The target is the RNA polymerase sigma factor YlaC from the Parcubacteria group.

Target sequence: MNNEELKQLVVRIKDKDSQAFTELFDFYYPKIFSYAIRSTIDTEQAKDITSNTFVKVLDNIKKFQWQDNHSFNGWIYRIATNEINQFFRKQSRYKLVIDEGEYILSDDNQAVQEIEERIRRDEDLHIINKALSQMSEDFSSIIRLRYIEELPYEEIAQAMGKNESTVRVYAKRAKEKLREIISKEQPWKN

Starting minibinder sequence: MDYADLLESDDDSDDEKKLLKKFAALLKGVRDQLDDDQQKEFDKAIKKAVKKKKGKSRFKLAGAAIKVVPKFLPAGDILLKELLIAAFDLQMA

Predicted starting complex, target first:
């Protein structure tokens, strides 16, 4: 889906076209679910985050104003990022770290099963997420958005509610901090 | 459990009532896939979520119900998509 097609989809949604919402959901569901499950490594939490994201998309899409080709992607990832961060804040309140690599990953959907299997086998992702749990919320969000989800800085700035220059500086510092933590925990890899 | 009764208001138009009945039927479709114990937990969770939004718009009630559903369905399940589409129709009505 190109940017002009996405812009017209948003216009149609605001004009009460439910087929346009169906097309938006089909395009973004796998993206948002992938972001959520890479962040949480927990299928049940990823389902929750994704569902909550789309309820908030419905609740707020009338107020969304298209500004450029990054504004909608930045906006929906802002909603998803807020849901992911709310999950981590809640997890921190219980002082539980789902450690030891035994997250619950299961599902019957074939496309979702392929995502889950890749994540289960991705040892580097598990190491990265353990390290991210030791970092600030802002640094963790930037690592996830920039280096895992591969969003451009313009969209990350919108997703985090920061200006782009701040995001670029934080991304460099967050990567340095991440590298430091991983080196300390995985000294044999150095 | 009659989910339409939880969601409807005497003030709703005939069109709004039709959309609410469609949404309620989708919730029943989720419930009907569950065993007896899960059905009880589903009903309790839906009633609790909707009660917390008492006095809010029909969309806010539907949204609260949708947030319960992922615990009881596989990821990417078509019923979640259909529930979200039905909630869209309620909001835009």
């Amino acid at each position: 889906m190109n940017n002009e097609e996405l812009k017209q989809l948003v216009v149609r949604i605001k004009d009460k076209d439910s087929q346009a919402f169906t097309e938006l959901f089909d395009f973004y569901y796998p993206k948002i679910f992938s972001y959520a499950i890479r962040s949480t490594i927990d299928t049940e939490q990823a389902k929750d985050i994704t569902s909550n994201t789309f309820v908030k998309v419905l609740d707020n899409i009338k107020k969304f104003q298209w500004q450029d080709n990054h504004s909608f992607n930045g906006w929906i990832y802002r909603i998803a990022t807020n849901e992911i961060n709310q999950f981590f804040r809640k997890q921190s309140r219980y002082k539980l770290v789902i450690d030891e690599g035994e997250y619950i990953l299961s599902d019957d959907n074939q496309a979702v099963q392929e995502i889950e299997e890749r994540i289960r086998r991705d040892e580097d992702l598990h190491i990265i997420n353990k390290a991210l749990s030791q970092m600030s919320e802002d640094f963790s969000s930037i690592i996830r958005l920039r280096y895992i989800e591969e969003l451009p800085y313009e969209e990350i700035a919108q997703a985090m509610g920061k200006n782009e220059s701040t995001v670029r500086v934080y991304a460099k510092r967050a990567k340095e901090k991440l590298r430091e933590i991983i080196s300390k925990e995985q000294p044999w890899k150095n | 459990m009659d989910y339409a009764d939880l969601l409807e208001s005497d003030d709703d138009s005939d069109d709004e009532k039709k959309l609410l009945k469609k949404f309620a039927a989708l919730l029943k479709g989720v419930r009907d896939q569950l065993d007896d114990d899960q059905q009880k937990e589903f009903d309790k969770a839906i009633k609790k979520a909707v009660k917390k939004k008492k006095g809010k718009s029909r969309f806010k009630l539907a949204g609260a119900a949708i947030k319960v559903v992922p615990k009881f369905l596989p990821a990417g399940d078509i019923l979640l998509k259909e529930l979200l589409i039905a909630a869209f129709d309620l909001q835009m009505a």

All structures and outcomes here are computed predictions, judged at the binding interface, and none has been measured.

The first step is A75->D/Q91->W/M92->D, with the starting binder as the reference. The binder's loop residue A75 rests against target F33, K47 and V112, its Q91 grazes L58, D59 and K62, and its M92 contacts K16 and K62. What happens to predicted binding?

It gets much weaker, so the reference stays. D75 and D92 form salt bridges with target K47 and K16, and W91 meets I13 and K62. However, the binder loses its backbone hydrogen bonds from P70 and L73 to target K47 and from G76 to Y29. A charge beside the target's F33 ring may unseat the loop, at a cost the new salt bridges cannot repay.

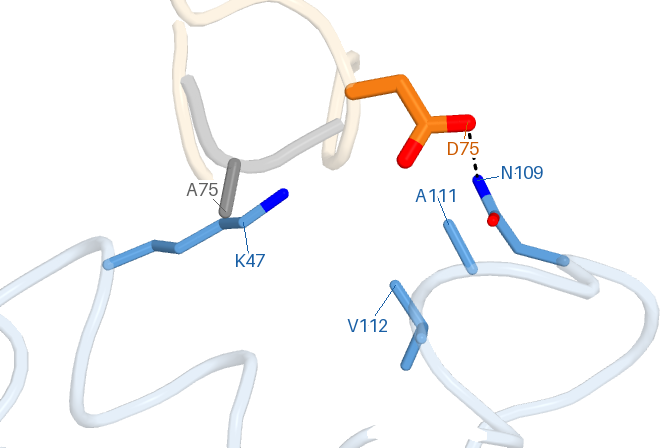
A75->D near target K47, N109, A111 and V112, with the old binder laid onto the new pose, the old side chain gray, the new one orange and target residues blue. These views use one predicted model apiece and draw its polar contacts as dashes; the text follows the consensus of the predictions, so the two can differ.

Next comes F59->M/A75->K/F88->L. Binder F59 lies against target L58 and D59, A75 sits by F33, K47 and V112, and F88 nestles among I13, K16, D17, S18, F21 and L58. True or false: the variant is predicted to bind less well than the reference.

True, far less well, and it is set aside. The model cannot place it reliably, so its contacts are unknown. Removing aromatic rings and putting a lysine beside target K47 are both plausible causes.

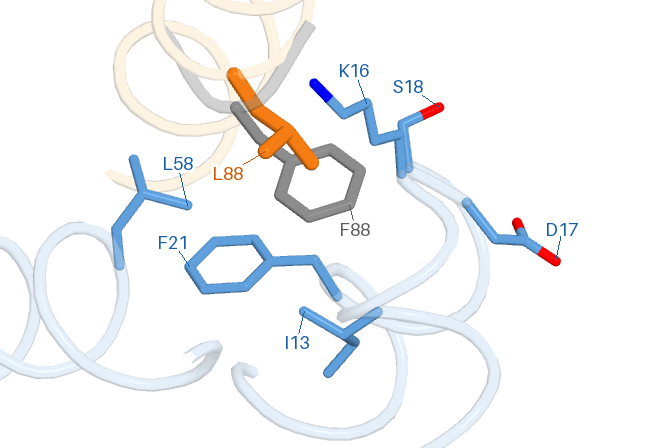
F88->L with target I13, K16, D17, S18, F21 and L58.

In K71->S/F88->P, binder K71 only brushes target E44, while F88 fills the pocket around I13, F21 and L58. What is the predicted verdict?

Strongly detrimental, with no dependable pose, and the reference stands. Proline is the likelier culprit, since it cannot fill the space of a phenyl ring and tends to disrupt a helix like the one carrying position 88.

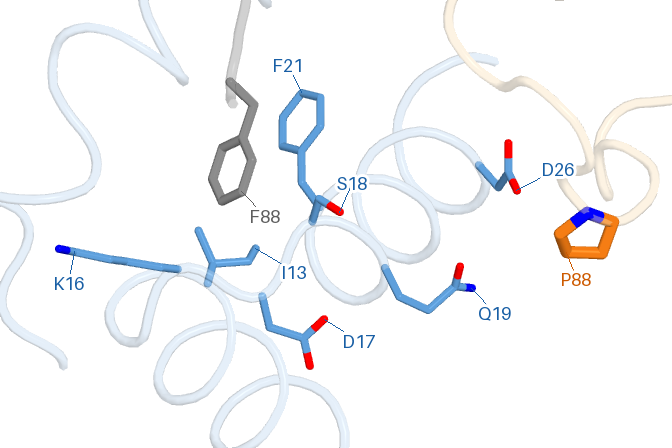
F88->P with target I13, K16, D17, S18, Q19, F21 and D26, the variant laid onto the earlier design's pose.

Now consider K67->V/F88->R/Q91->M. Binder K67 leans on target N52 and V55, F88 occupies its pocket, and Q91 lightly touches L58, D59 and K62. Does this improve predicted binding?

No, it makes it far worse, and the variant is dropped. Its position on the target is again uncertain. Arginine would bring a charge among the target's nonpolar I13, F21 and L58, which probably suits them poorly, although the other replacements may contribute.

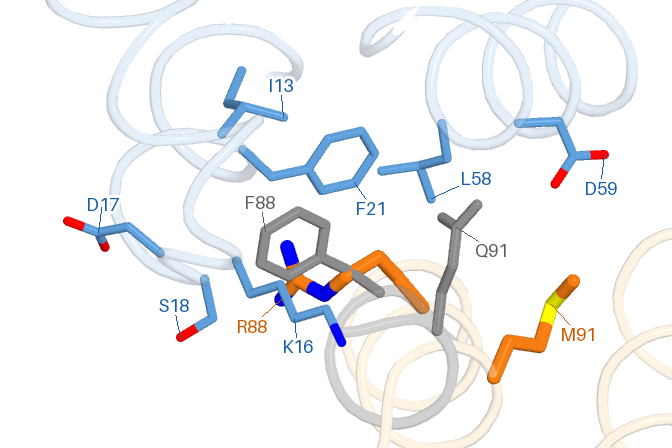
F88->R and Q91->M with target I13, K16, D17, S18, F21, L58 and D59.

The step P70->A/L80->D changes both helices flanking the binder's loop. P70 contacts target K47 and S51 and hydrogen-bonds to K47 through its backbone, while L80 also touches S51. Is the variant expected to enhance binding?

No, it reduces predicted binding and is not kept. A70 retains the hydrogen bond but loses the packing, and D80 finds no lasting partner. Binder A75 also leaves target V112, and L84 leaves F21. Both positions seem to benefit from nonpolar bulk near the target's S51.

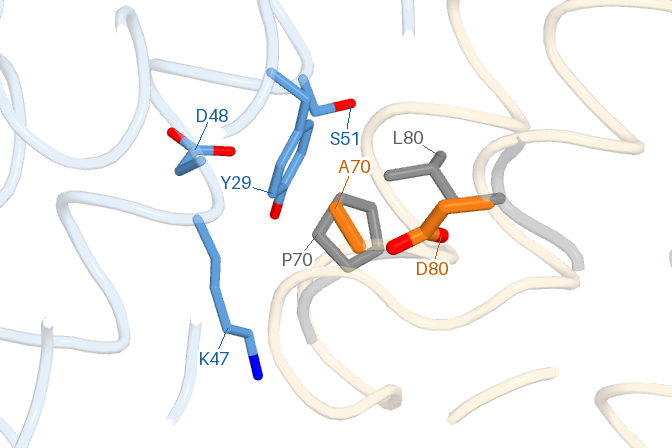
P70->A and L80->D with target Y29, K47, D48 and S51.

With K67->L/K71->R, the binder gives up one lysine lying against target N52 and V55 and another that skims E44. How does its predicted affinity compare with the reference?

It falls far short, so the reference is unchanged. L67 keeps only N52, and R71 grazes D48. Binder D77 and L80 gain contacts, but F59 leaves target L58 and D59, and K60 loses its salt bridge to D59. That end of the binder's helix appears to lift away, for reasons the contacts do not reveal.

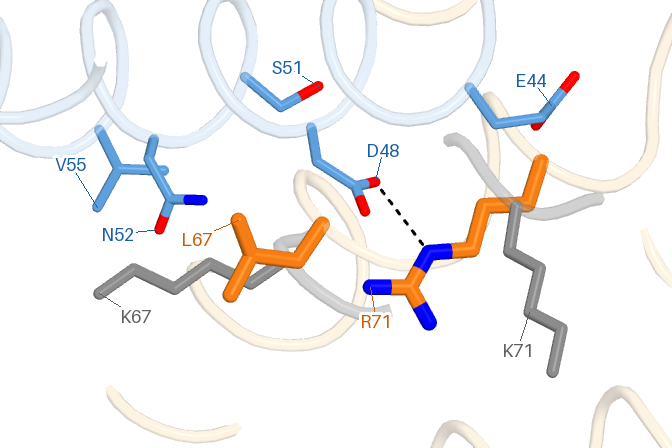
K67->L and K71->R with target E44, D48, S51, N52 and V55.

Take P70->V/A75->P. Binder P70 sits against target K47 and S51, and A75 against F33, K47 and V112. What happens to binding in the model?

It improves, and this variant becomes the reference. V70 preserves the packing and the backbone hydrogen bond, while P75 meets target F33, T43 and K47. Binder F59 gains V55, L80 loosens from S51, and K67 trades N52 and V55 for a salt bridge with D48. Moving proline out of the helix and into the loop may steady both, but neither replacement is tested alone.

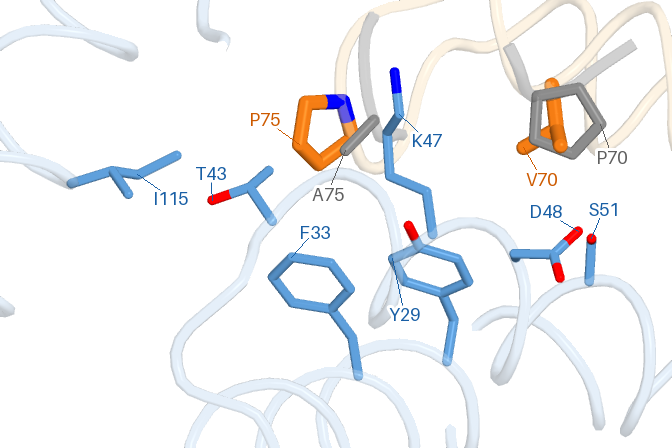
A75->P and P70->V with target Y29, F33, T43, K47, D48, S51 and I115.

In K81->R/I85->V, binder K81 lies along target T22 and F25 and forms a salt bridge with D26, while I85 touches F21. True or false: the variant is predicted to bind less well than the reference.

False; it is expected to bind about as well, and the reference is retained. R81 keeps the same partners and the salt bridge, and V85 still reaches F21. Each replacement preserves the original chemistry, which probably explains the tolerance.

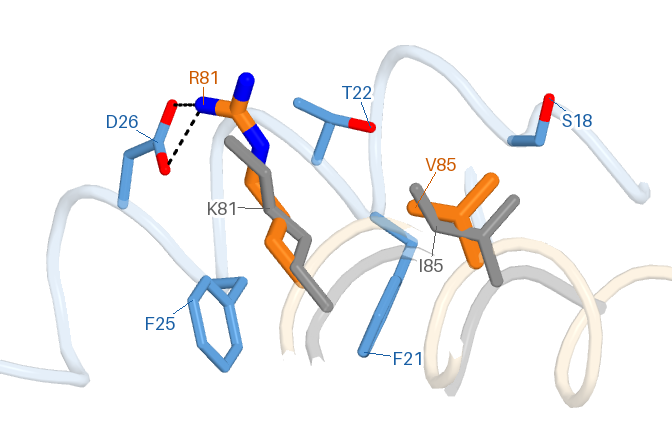
K81->R and I85->V with target S18, F21, T22, F25 and D26.

The next step is K71->L/L73->F. Binder K71 lightly touches target E44, K47 and D48, and the backbone of L73 hydrogen-bonds to K47. How does the model judge it?

As highly detrimental, so it goes no further. F73 has no stable target contact, and L71 now brushes target L96, suggesting a shifted pose. Binder P75 loses F33, G76 its bond to Y29, and K67 its salt bridge. The larger ring may distort the loop, and leucine offers no charge for the target's acidic E44 and D48.

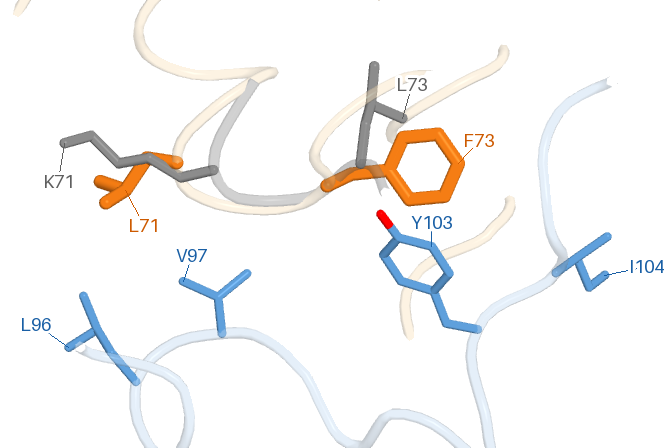
K71->L and L73->F with target L96, V97, Y103 and I104, the old binder laid onto the new pose.

K71->R/L80->N/Q91->E alters binder residues that make only glancing contact: K71 with target E44, K47 and D48, L80 with F25, Y29 and S51, and Q91 with L58, D59 and K62. Does it improve predicted binding?

No, it makes it much worse, and the variant is discarded without a trustworthy pose. As with aspartate earlier, a polar residue at 80 may be a poor neighbor for the target's aromatic rings. E91 could also repel target D59.

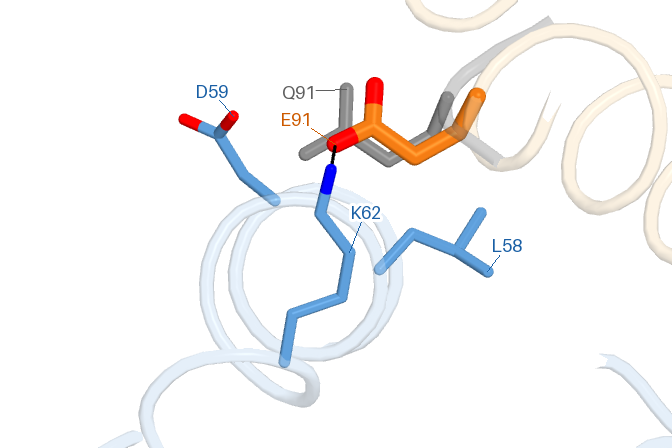
Q91->E with target L58, D59 and K62.

Now take P75->D/G76->S/I85->K. Binder P75 rests on target F33, T43 and K47, the G76 backbone bonds to Y29, and I85 touches F21. Does the variant enhance modelled binding?

No, it sharply reduces it, and the reference holds. D75 merely grazes target N109, S76 loses hold of Y29, and the backbone bonds from V70 and L73 to K47 vanish. K85 leaves F21 for S18, T22 and a hydrogen bond to Q19. Aspartate at 75 again accompanies a detached loop, and the loop's shape may also depend on glycine's flexibility.

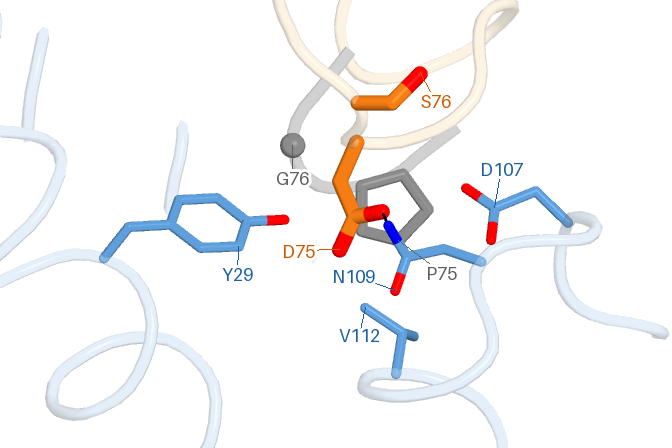
P75->D and G76->S with target Y29, D107, N109 and V112, the old binder laid onto the new pose.

G63->S/P75->L replaces a binder glycine that skims target V55 and the proline seated against F33, T43 and K47. Where does its predicted affinity stand relative to the reference?

Far below it, so the variant is left behind. S63 still skims V55, but L75 keeps only F33. Binder K67 loses its salt bridge to D48, and K81 loses T22. Position 75 seems to need compactness as well as nonpolar character, though crowding by the new serine cannot be excluded.

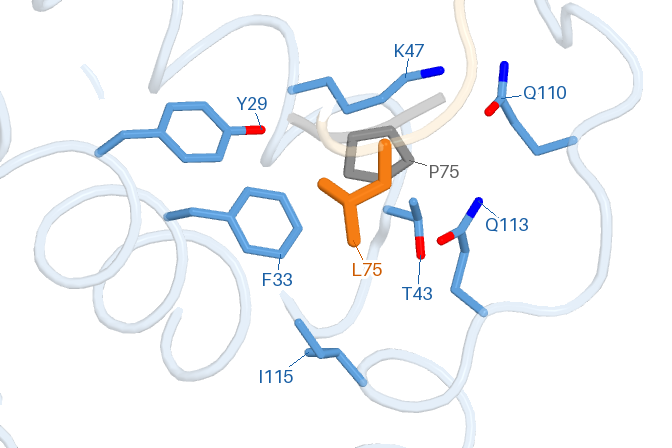
P75->L with target Y29, F33, T43, K47, Q110, Q113 and I115.

Consider K71->R/P75->A/F88->Y. Binder K71 hovers by target E44, K47 and D48, P75 meets F33, T43 and K47, and F88 fills the pocket by I13, F21 and L58. What happens to predicted binding?

Very little, and the reference stays. Y88 keeps the ring's contacts and adds hydrogen bonds to the backbone of target I13 and D17. A75 holds F33 and K47 but not T43, and R71 remains peripheral. A gain at 88 may offset a loss at 75. The result also suggests that R71 alone does not explain the earlier setbacks involving it.

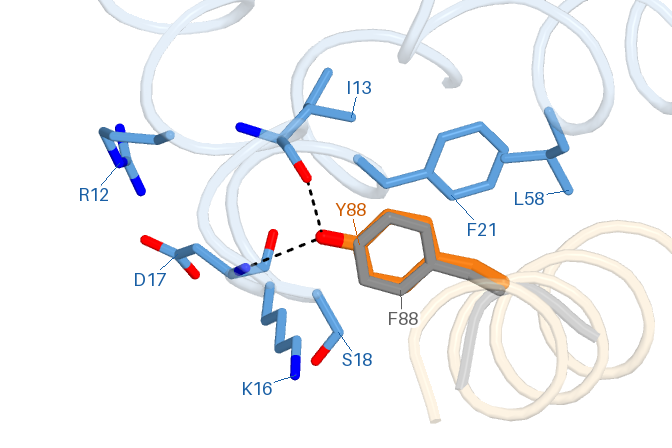
F88->Y with target R12, I13, K16, D17, S18, F21 and L58.

In L84->F/A86->V/F88->Y, binder L84 lies against target F21, F25 and F54, A86 makes no regular contact, and F88 sits in its pocket. True or false: the variant is predicted to bind less well than the reference.

False; it is predicted to bind better and becomes the reference. F84 keeps those aromatic neighbors and reaches target S51 and V55, Y88 again bonds to the I13 and D17 backbone, and V86 stays off the target. Binder K71 takes over the D48 salt bridge from K67, D89 bonds to S18, and Q91 bonds to the L58 backbone. A fuller aromatic cluster around F84 plausibly helps, but the replacements share the credit.

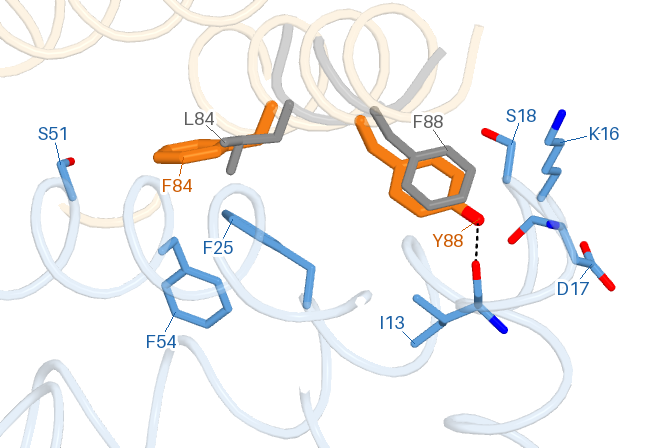
F88->Y and L84->F with target I13, K16, D17, S18, F25, S51 and F54.

Then comes I78->V/Q91->M. Binder I78 touches target D108, while Q91 hydrogen-bonds to the backbone of L58 and, through its own backbone, to K62. What is the computed verdict?

Neutral, and the replacements are not adopted. V78 no longer reaches D108, and M91 exchanges the L58 hydrogen bond for nonpolar contact while keeping the bond to K62. Both positions appear fairly forgiving.

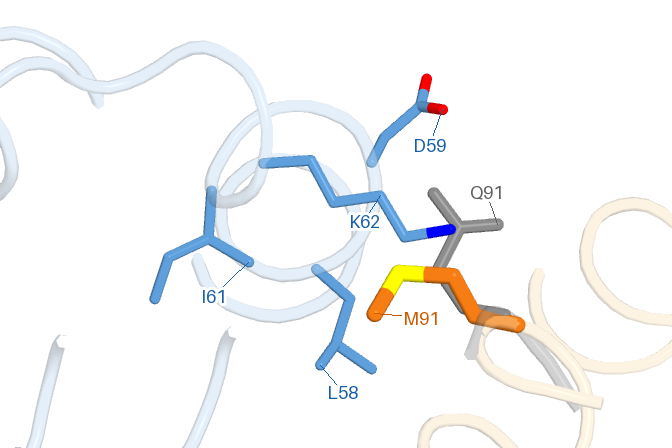
Q91->M with target L58, D59, I61 and K62.

The best design overall carries P70->V/A75->P/L84->F/A86->V/F88->Y. It has a confidently modelled interface and is predicted to bind far better than the starting binder.

Final sequence: MDYADLLESDDDSDDEKKLLKKFAALLKGVRDQLDDDQQKEFDKAIKKAVKKKKGKSRFKLAGAAIKVVVKFLPPGDILLKELFIVAYDLQMA

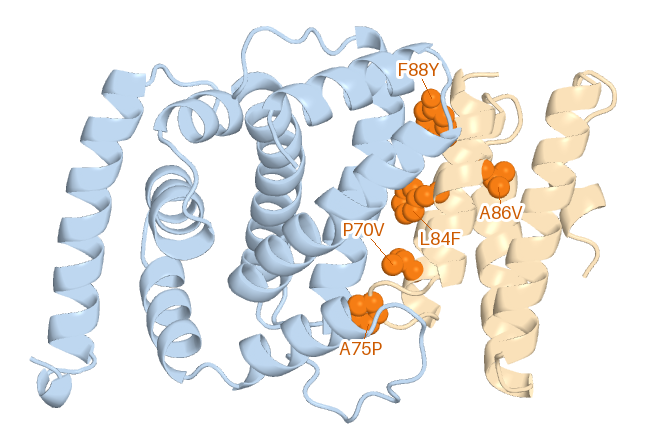
The final complex, with the target pale blue, the binder pale orange and the side chains that differ from the start as orange spheres.

For this target, the predictions favor aromatic anchors on the binder: phenylalanine at 84 against target F21, F25 and F54, and tyrosine or phenylalanine at 88 beside I13, F21 and L58. They also favor a compact proline or alanine at 75 against target F33, in a loop region whose backbone bonds to K47 through positions 70 and 73 and to Y29 through G76. Nonpolar side chains at binder positions 59, 70, 80 and 85 support these anchors, while positive ones at 60, 67 or 71, and 81 complement the target's D59, D48 and D26.

Since the replacements always come in groups, the cautions are inferences. The predictions argue against a charged or bulky residue at binder position 75, a nonaromatic one at 88, a polar one at 80, and any change that pulls the loop's backbone away from the target, even if it adds salt bridges.